Antibody Fv substitutions against the molybdopterin synthase sulfur carrier subunit

This site on the molybdopterin synthase sulfur carrier subunit is mostly polar, with glutamates, a lysine, a histidine and a serine spread over helix and loop, and little hydrophobic surface between them. Water already solvates such groups well, so a binder has to make up for the water it displaces. All structures and outcomes described here are model predictions, and none comes from an experiment.

Target sequence: MIKVLFFAQTRELVGVDSVDVEANFDTVESLRAHLAEQEGKWSLALEAGKLLAAVNQSIVPLETTLQDGDEVAFFPPVTGG

Starting Fv: VH: QVQLTESGPGLVAPSQSLSITCTVSGFSLTNYSVHWVRQPPGKGLEWLVVIKIDGDEHYNSALKSRLSISKDNSKSQVFLKMNSLQTDDTAMYYCARGGEMDYWGQGTTLTVSS VL: DIELTQSPATLSVTPGDSVSLSCRASQSIDTDLHWYQQKSHESPRLLIKYASTLQSGIPSRFSGSGSGTDFTLSINSVETEDFGMYFCQQVDDLPRTFGGGTKLEIK

Folding the sequences together gives this model.
């Protein structure tokens, strides 16, 4: 299982704090694309290029490989002048 | 590079069946739904069917009795079948990626004529 | 099924004009509406998603607005490459449905 967390505007758009998914994804990008296909504003919340990801509390590129037991977080970039 | 390519028979006689294949590349059918849309010559777009990532299928209400969809994730192919063809089924048939339909194939023409 | 009514059916304009295209839904669809452009002999292209979000790669002269039943696609200062068909699509419910289209043509 992979635990997926959502923060800030990403959480507001998807309407949940977290989901659990089977560990059937090679990369963070494949997980992002899969989740973005859900009904509702998931594709808007998880749009590539406007999203940061972390695996086990470390910010990573979307190409990063995933393993069973990983914790993935999705959130928008911080806007700070 | 995301691509979708439709292939089909081109010309079919009335009352026969249509089989069209959408071959995709640059993305996985385990991560994106695929939609079929048709467009009769000089007319608008008509949504036909979606096959979702989990295999769920949802059909145009008026055409449900004549349509079926399936896919083979390992071959990156989606298959559309339509039975009991009539001349008003003549159209361009497109497949498109995902709920946003952000990438479309170039389409394949079906002509239903004796 | 949710019906979408697009108006006008045809809009004749000169390059440089600003225009608005209407899409009206038969019931509330919140903001669950996409806009597509289709040029002659081409496949449709996604312009606007969820009523107002501009798709990546689409020029900023395109914008969308509306919620509920009334939606508008606006083109600020039409360019010659913008002529063609425009379709709205609701994504609130299944089956998905398209509007009948608006043809944008040169005056």
């Amino acid at each position: 299982m992979i635990k997926v967390l959502f923060f800030a505007q990403t959480r507001e758009l998807v309407g949940v704090d977290s989901v659990d998914v089977e560990a059937n994804f090679d990369t963070v990008e494949s997980l992002r694309a899969h989740l973005a296909e859900q009904e509702g504003k998931w594709s808007l919340a998880l749009e590539a290029g406007k999203l940061l990801a972390a695996v086990n509390q470390s910010i990573v590129p979307l190409e990063t490989t995933l393993q069973d037991g990983d914790e993935v977080a999705f959130f928008p970039p911080v806007t700070g002048g | 590079q995301v691509q979708l390519t439709e292939s089909g028979p081109g010309l079919v006689a009335p009352s026969q069946s249509l089989s069209i294949t959408c071959t995709v590349s640059g993305f996985s059918l385990t991560n994106y739904s695929v939609h079929w849309v048709r467009q009769p010559p000089g007319k608008g777009l008509e949504w036909l069917v979606v096959i979702k990532i989990d295999g769920d299928e949802h059909y145009n209400s008026a055409l449900k009795s004549r349509l079926s969809i399936s896919k083979d994730n390992s071959k990156s192919q989606v298959f559309l079948k339509m039975n009991s063809l009539q001349t008003d089924d003549t159209a361009m048939y497109y497949c498109a990626r995902g709920g946003e339909m952000d990438y479309w194939g170039q389409g394949t023409t079906l002509t239903v004529s004796s | 099924d949710i019906e979408l009514t697009q108006s006008p059916a045809t809009l004749s304009v000169t390059p440089g004009d600003s225009v608005s295209l209407s899409c009206r839904a038969s019931q509330s669809i919140d903001t669950d509406l996409h806009w597509y452009q289709q040029k002659s002999h081409e496949s449709p292209r996604l312009l606007i998603k969820y009523a107002s979000t501009l798709q990546s790669g689409i020029p900023s002269r395109f914008s969308g607005s509306g919620s509920g039943t009334d939606f508008t696609l606006s083109i600020n200062s039409v360019e010659t490459e913008d002529f063609g068909m425009y379709f709205c699509q609701q994504v609130d419910d299944l089956p998905r449905t398209f509007g009948g289209g608006t043809k944008l043509e040169i005056k």

Binder residues carry H: for the heavy chain or L: for the light chain, and target residues have no prefix. Numbering runs sequentially along each chain and follows no antibody scheme. In the starting model, the heavy chain lies against Ala33, His34, Glu37 and Ser43, the light chain covers Gly40, Lys41, Leu44 and Glu47, and both reach Glu39. Each mutant is made from, and compared with, the baseline, meaning the best design so far.

H:N31R replaces a CDR-H1 asparagine that rests against Ala33 and His34. Predicted binding is reduced. The mutant cannot be placed on the target with confidence, so there are no reliable contacts to explain the result.

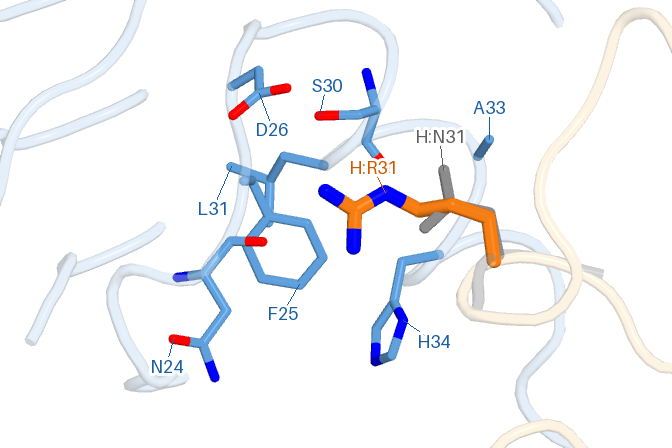
H:N31R overlaid on the baseline pose near Phe25, Ala33 and His34, with the old side chain gray, the new one orange and target residues blue. Here and below, any dashes link polar atoms that lie close in one sampled model; the text goes by what most predictions agree on, which may be fewer bonds.

H:G99H/L:L94Y changes a CDR-H3 glycine whose backbone hydrogen-bonds to Glu37 and a CDR-L3 leucine with no lasting target contact. The modelled interface improves, and this mutant becomes the baseline. H:His99 keeps the backbone bond, both new rings lie against Glu39, and L:Tyr94 also hydrogen-bonds to it. Enclosing that glutamate more fully probably helps, though neither substitution can be credited alone.

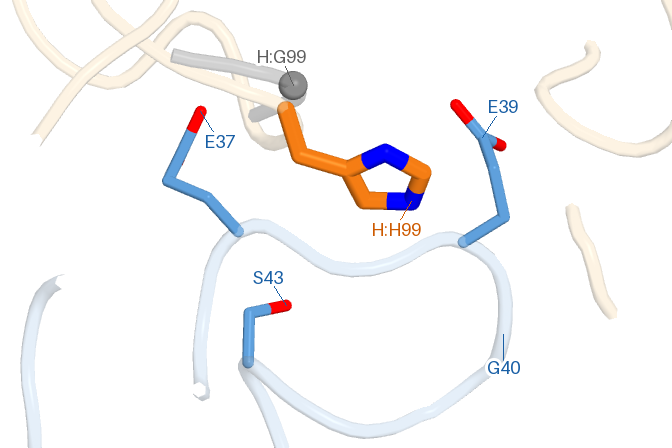
H:G99H with Glu37, Glu39, Gly40 and Ser43.

H:E100T/L:R96K alters a CDR-H3 glutamate that touches and hydrogen-bonds to Ser43, along with a CDR-L3 arginine salt-bridged to Glu39. Predicted affinity is lower. L:Lys96 retains the salt bridge, whereas H:Thr100 only grazes Ser43. Threonine's shorter reach is a plausible cause, but lysine may also be an imperfect stand-in for arginine.

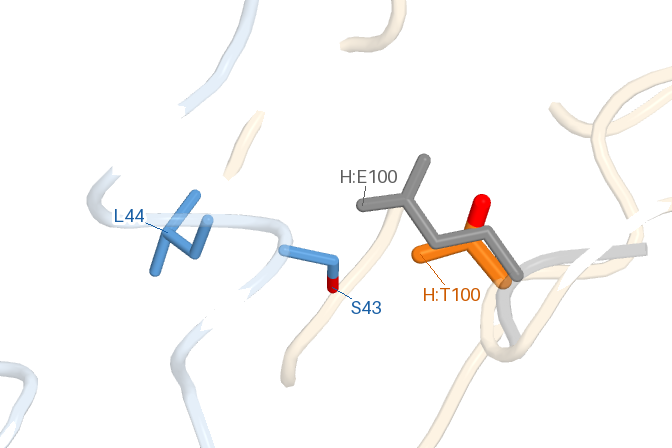
H:E100T beside Ser43 and Leu44.

In H:I53F/L:D30G, the outgoing residues are a CDR-H2 isoleucine lying on His34 and a CDR-L1 aspartate paired with Lys41. The combination is predicted to be damaging. H:Phe53 contacts His34 and Glu37, but L:Gly30 gives up the salt bridge, and a baseline hydrogen bond from L:Tyr50 to Ser43 disappears. The light-chain losses may outweigh anything the ring adds, although the effects are not separated.

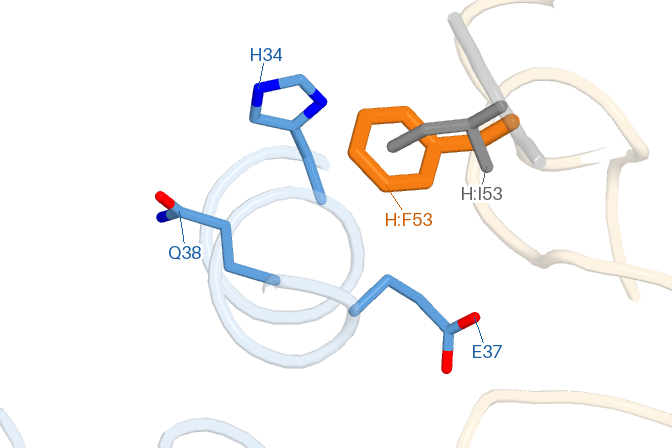
H:I53F with His34, Glu37 and Gln38.

H:H99K/H:E100I replaces neighbours in CDR-H3: the histidine contacting Glu37 and Glu39, and the glutamate bonded to Ser43. The modelled interface deteriorates sharply. H:Lys99 adds a salt bridge to Glu39 and hydrogen bonds to the backbone of Gln38 and Gly40, yet H:Ile100 scarcely reaches Ser43 and L:Tyr94 no longer rests on Glu39. Losing the Ser43 bond may account for much of the drop, with the lysine possibly contributing too.

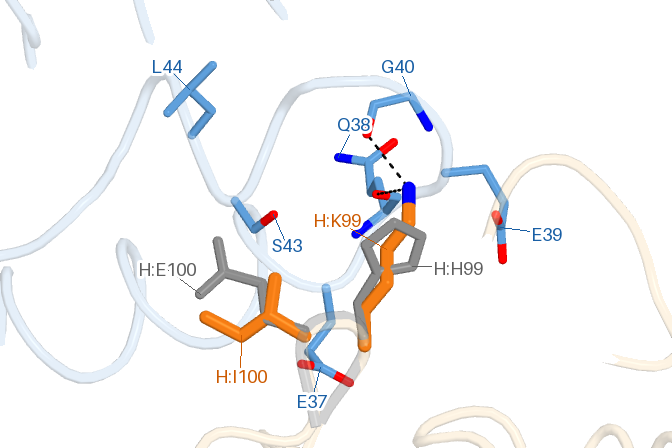
H:H99K/H:E100I with Glu37, Gln38, Glu39, Gly40 and Ser43.

L:Y94F removes the hydroxyl from the tyrosine that lies against Glu39 and hydrogen-bonds to it. Predicted binding is improved, and the substitution is carried forward. L:Phe94 keeps the ring contact, while H:Ile53 now also touches Glu37. The hydrogen bond appears dispensable, perhaps because Glu39 already has charged partners in H:Lys52 and L:Arg96 and the hydroxyl does not repay the cost of leaving water.

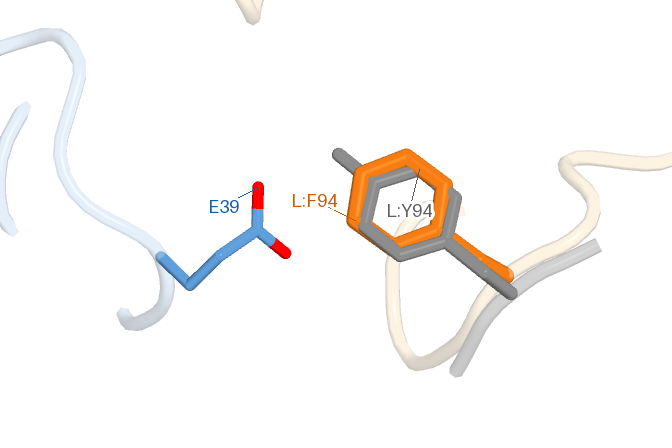
L:Y94F next to Glu39.

L:F94W exchanges that phenyl ring on Glu39 for an indole. Predicted affinity is lower, so phenylalanine stays. L:Trp94 contacts Glu39 and hydrogen-bonds to it, while H:His99 loses its contact there. The larger ring may crowd the site, and both aromatic residues that donate a hydrogen bond here rank below the one that cannot.

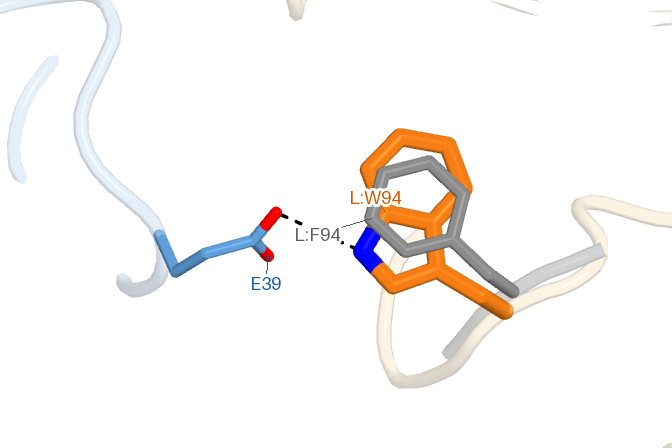
L:F94W next to Glu39.

H:E100Y puts an aromatic residue in place of the glutamate hydrogen-bonded to Ser43. This is predicted to be severely damaging. H:Tyr100 touches Ser43 and bonds to the backbone of Ser43 and Leu44, but H:His99 trades its Glu39 contact for Ser43, and H:Tyr32 comes off Glu37. The ring seems to rearrange its neighbours without replacing what the carboxylate provides.

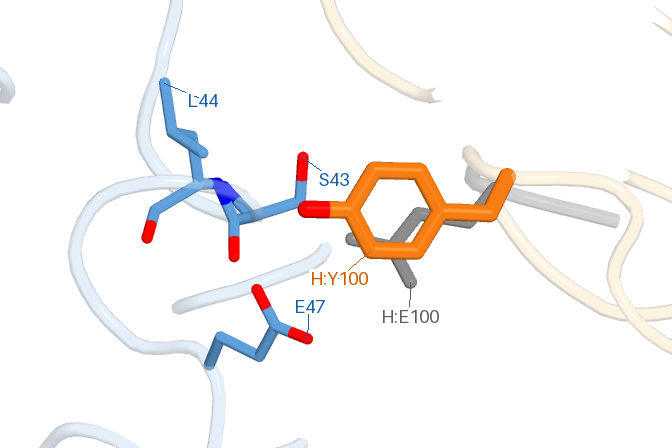
H:E100Y with Ser43, Leu44 and Glu47.

H:I53D introduces a charge where isoleucine lies against His34 and Glu37. Predicted binding is essentially unchanged, and the baseline keeps isoleucine. H:Asp53 hydrogen-bonds to His34 and H:Tyr32 gains a bond to Arg32, while the H:Thr30 backbone bond to His34 and the H:Tyr32 contact with Glu37 are lost. The gains and losses apparently cancel.

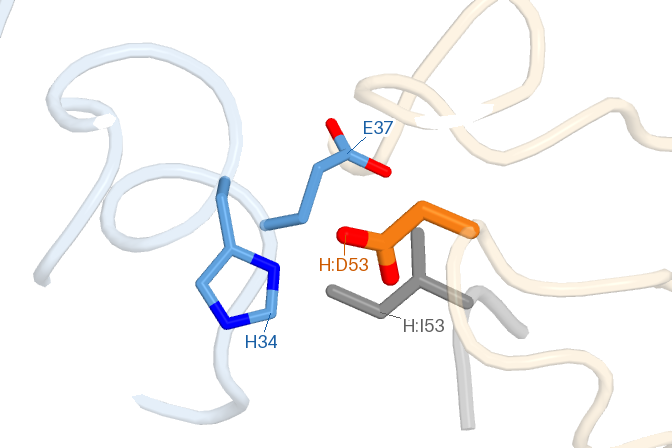
H:I53D beside His34 and Glu37.

H:N31K returns to the CDR-H1 asparagine, which in the current baseline hydrogen-bonds to His34. Predicted affinity is much lower. The lysine reaches instead to Phe25 and the backbone of Asn24, H:Thr30 loses its bond to His34, and H:Ile53 leaves Glu37. Together with the arginine result, this suggests that long cationic side chains suit this helix face less well than a compact amide.

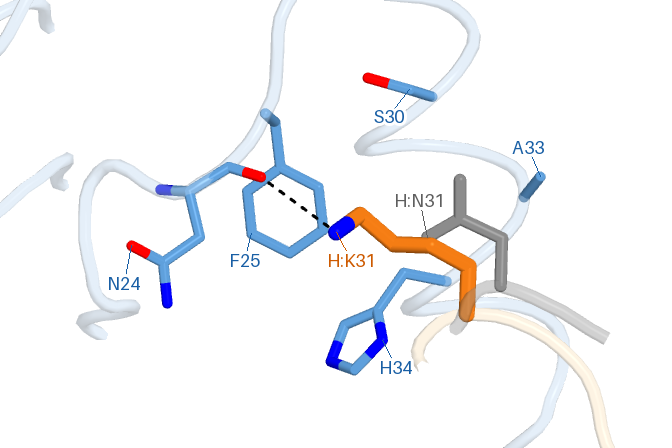
H:N31K with Asn24, Phe25, Ala33 and His34.

L:D32M swaps a CDR-L1 aspartate, salt-bridged to Lys41, for an uncharged side chain. The substitution is predicted to be advantageous and joins the baseline. L:Met32 lies along Gly40 and Lys41, although H:His99 loses its contact with Glu39. Since L:Asp30 still pairs with the lysine's charge, covering the loop and the lysine's hydrocarbon stem is probably worth more than another carboxylate.

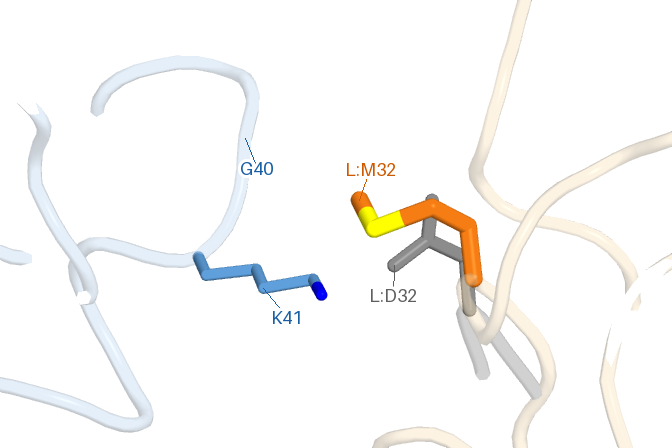
L:D32M beside Gly40 and Lys41.

H:H99K, now made on its own, replaces a histidine whose remaining contact is its backbone bond to Glu37. The modelled interface deteriorates. Lysine keeps that bond and adds a salt bridge to Glu39 and a hydrogen bond to the Gly40 backbone. Elsewhere, H:Tyr32 gains a bond to Arg32 and H:Asn31 loses its bond to His34. More positive charge around an already paired Glu39 may offer too little to offset desolvation and the disturbance in CDR-H1.

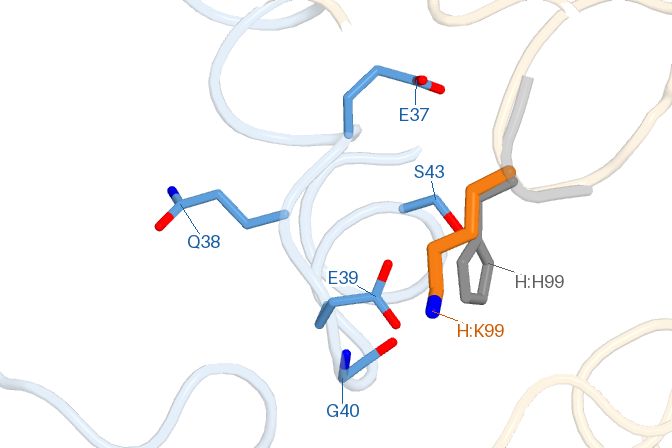
H:H99K with Glu37, Glu39 and Gly40.

L:Y50M replaces a CDR-L2 tyrosine that rests on Lys41 and Leu44 and hydrogen-bonds to Ser43 and the Gly40 backbone. Predicted binding is reduced. Methionine preserves the packing but neither bond. L:Lys49 settles against Glu47, but H:Glu100 loses its bond to Ser43, and L:Thr31 and L:Met32 lose their hold on Lys41. The tyrosine probably helps position this stretch of the target for its neighbours.

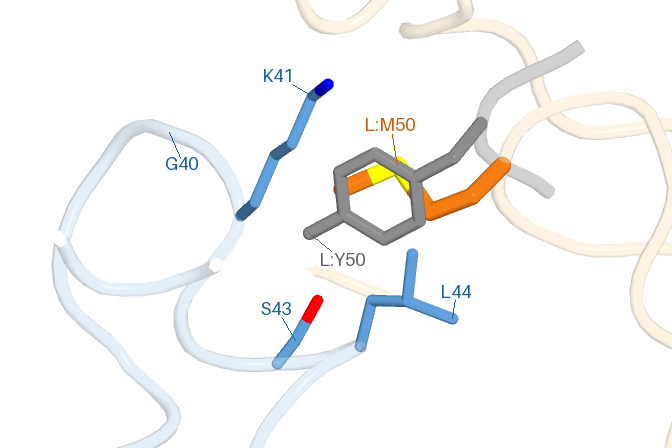
L:Y50M with Gly40, Lys41, Ser43 and Leu44.

L:K49R changes a framework lysine that forms a salt bridge with Glu47. The exchange is predicted to be tolerated, with no clear gain, and is not carried forward. Arginine makes the same bridge, which suggests that positive charge matters more here than the shape of the group bearing it.

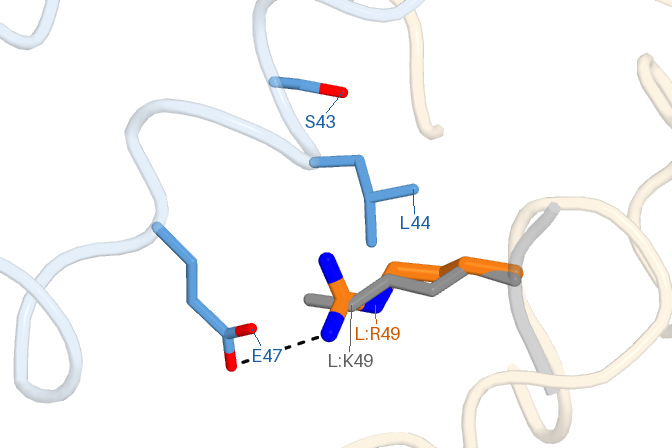
L:K49R with Ser43, Leu44 and Glu47.

H:G98R adds a side chain to a CDR-H3 glycine that only brushes Glu37. Predicted binding is greatly reduced. The arginine forms a salt bridge with Glu37 and a hydrogen bond to Ser43, but H:Thr30 and H:Asn31 both let go of His34. Making room for so large a residue likely pushes CDR-H1 out of its place on the helix.

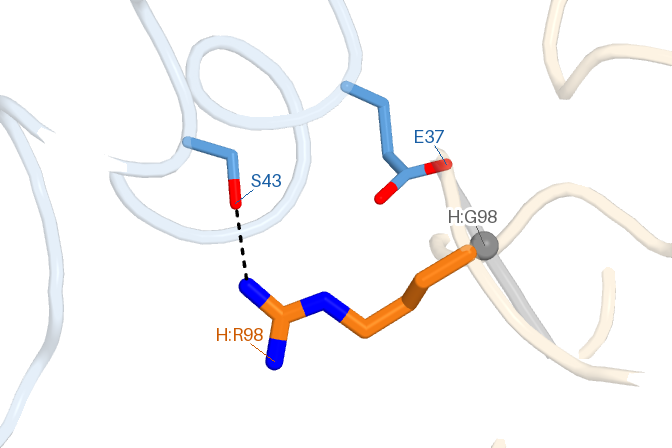
H:G98R beside Glu37 and Ser43.

H:Y32N/L:M32S substitutes the tyrosine covering Ala33 and Glu37 and the methionine covering Gly40 and Lys41. Predicted affinity is lower for the pair. H:Asn32 hardly meets Glu37, L:Ser32 makes no persistent contact, and H:Thr30 loses its bond to His34, although H:His99 now packs against Glu37 and Glu39. The smaller side chains presumably cover too little surface, but the share of each is unknown.

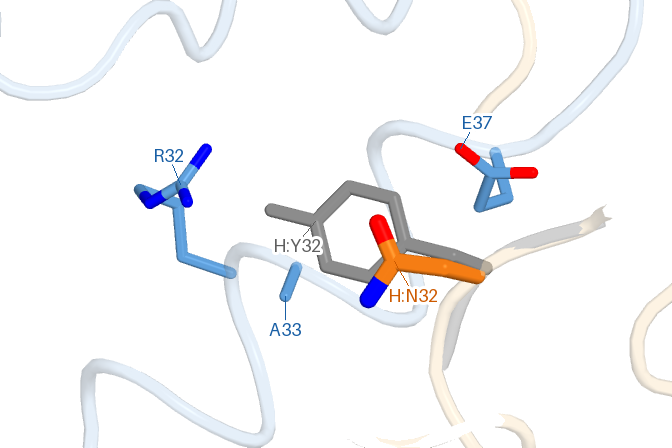
H:Y32N with Arg32, Ala33 and Glu37.

H:E100A trims the glutamate that contacts Ser43 to a methyl group. The modelled interface deteriorates badly. Alanine has no stable contact with the target, and L:Thr31 loses its bond to Lys41, while L:Tyr50 gains packing on Ser43. Because a small replacement fares poorly here just as a bulky one does, the glutamate's own reach and carboxylate appear to be what matter.

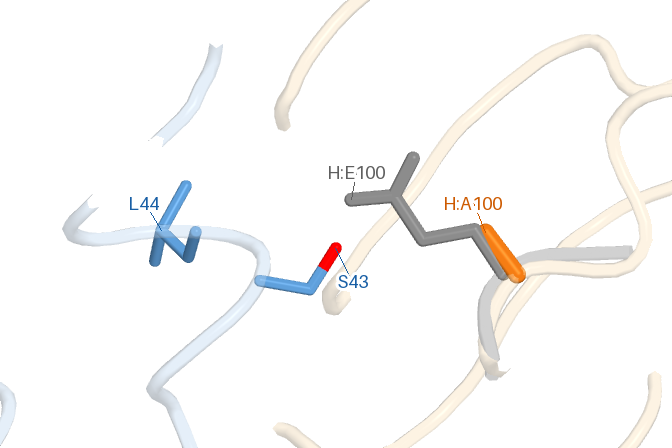
H:E100A beside Ser43 and Leu44.

L:R96N puts a short, neutral amide in place of the arginine salt-bridged to Glu39. This is predicted to be highly damaging. Modelling yields no dependable arrangement of the complex, so loss of the charge pair is a reasonable explanation that the contacts cannot confirm.

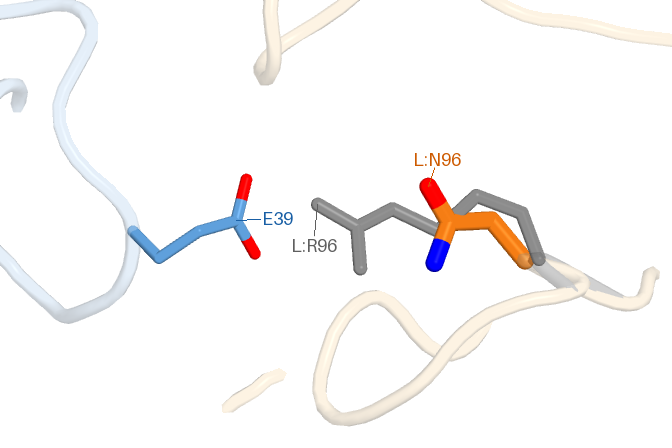
L:R96N overlaid on the baseline pose near Glu39.

The best design overall is H:G99H/L:D32M/L:L94F. Its predicted binding is greatly improved over the starting Fv, and its interface is modelled with confidence.

Final Fv: VH: QVQLTESGPGLVAPSQSLSITCTVSGFSLTNYSVHWVRQPPGKGLEWLVVIKIDGDEHYNSALKSRLSISKDNSKSQVFLKMNSLQTDDTAMYYCARGHEMDYWGQGTTLTVSS VL: DIELTQSPATLSVTPGDSVSLSCRASQSIDTMLHWYQQKSHESPRLLIKYASTLQSGIPSRFSGSGSGTDFTLSINSVETEDFGMYFCQQVDDFPRTFGGGTKLEIK

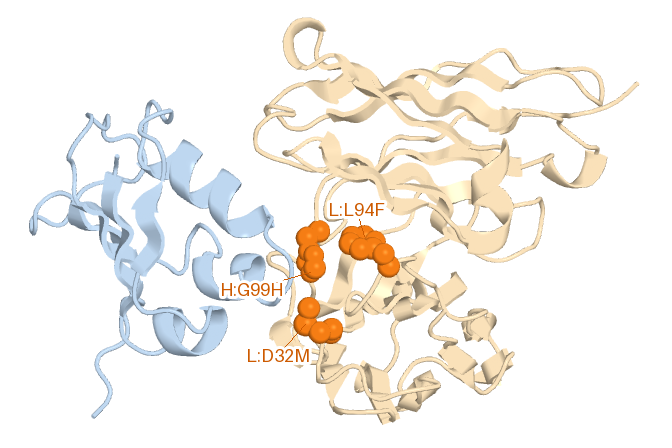
The final complex, with the target pale blue, the binder pale orange and the side chains that differ from the start as orange spheres.

The predictions favor a binder that gives the target's charges their partners and then surrounds them with close, uncharged packing. At Glu39, that means the cations H:Lys52 and L:Arg96 together with L:Phe94, which does better than tyrosine or tryptophan. At Lys41, it means the polar L:Asp30 and L:Thr31 with the nonpolar L:Met32 alongside. Ser43 is best served by H:Glu100, which no tested replacement matches, and by the ring and hydroxyl of L:Tyr50.

Along the helix from Ala33 to Glu37, the models favor an undisturbed CDR-H1, with H:Thr30 and the compact H:Asn31 bonded to His34, H:Tyr32 covering Ala33 and Glu37, and H:Ser33 bonded to Glu37. Nearby, they prefer glycine to arginine at H:98 and histidine to lysine at H:99, though the histidine's benefit over the original glycine is never isolated. There is some latitude at H:53, which accepts isoleucine or aspartate, and at L:49, which accepts lysine or arginine.

The predictions argue against long cationic side chains at H:31, H:98 and H:99, and against removing the charge of H:Glu100 or L:Arg96. On this surface a new salt bridge or hydrogen bond is a poor guide to predicted affinity, especially when it comes at the expense of the existing hold on His34 or Ser43.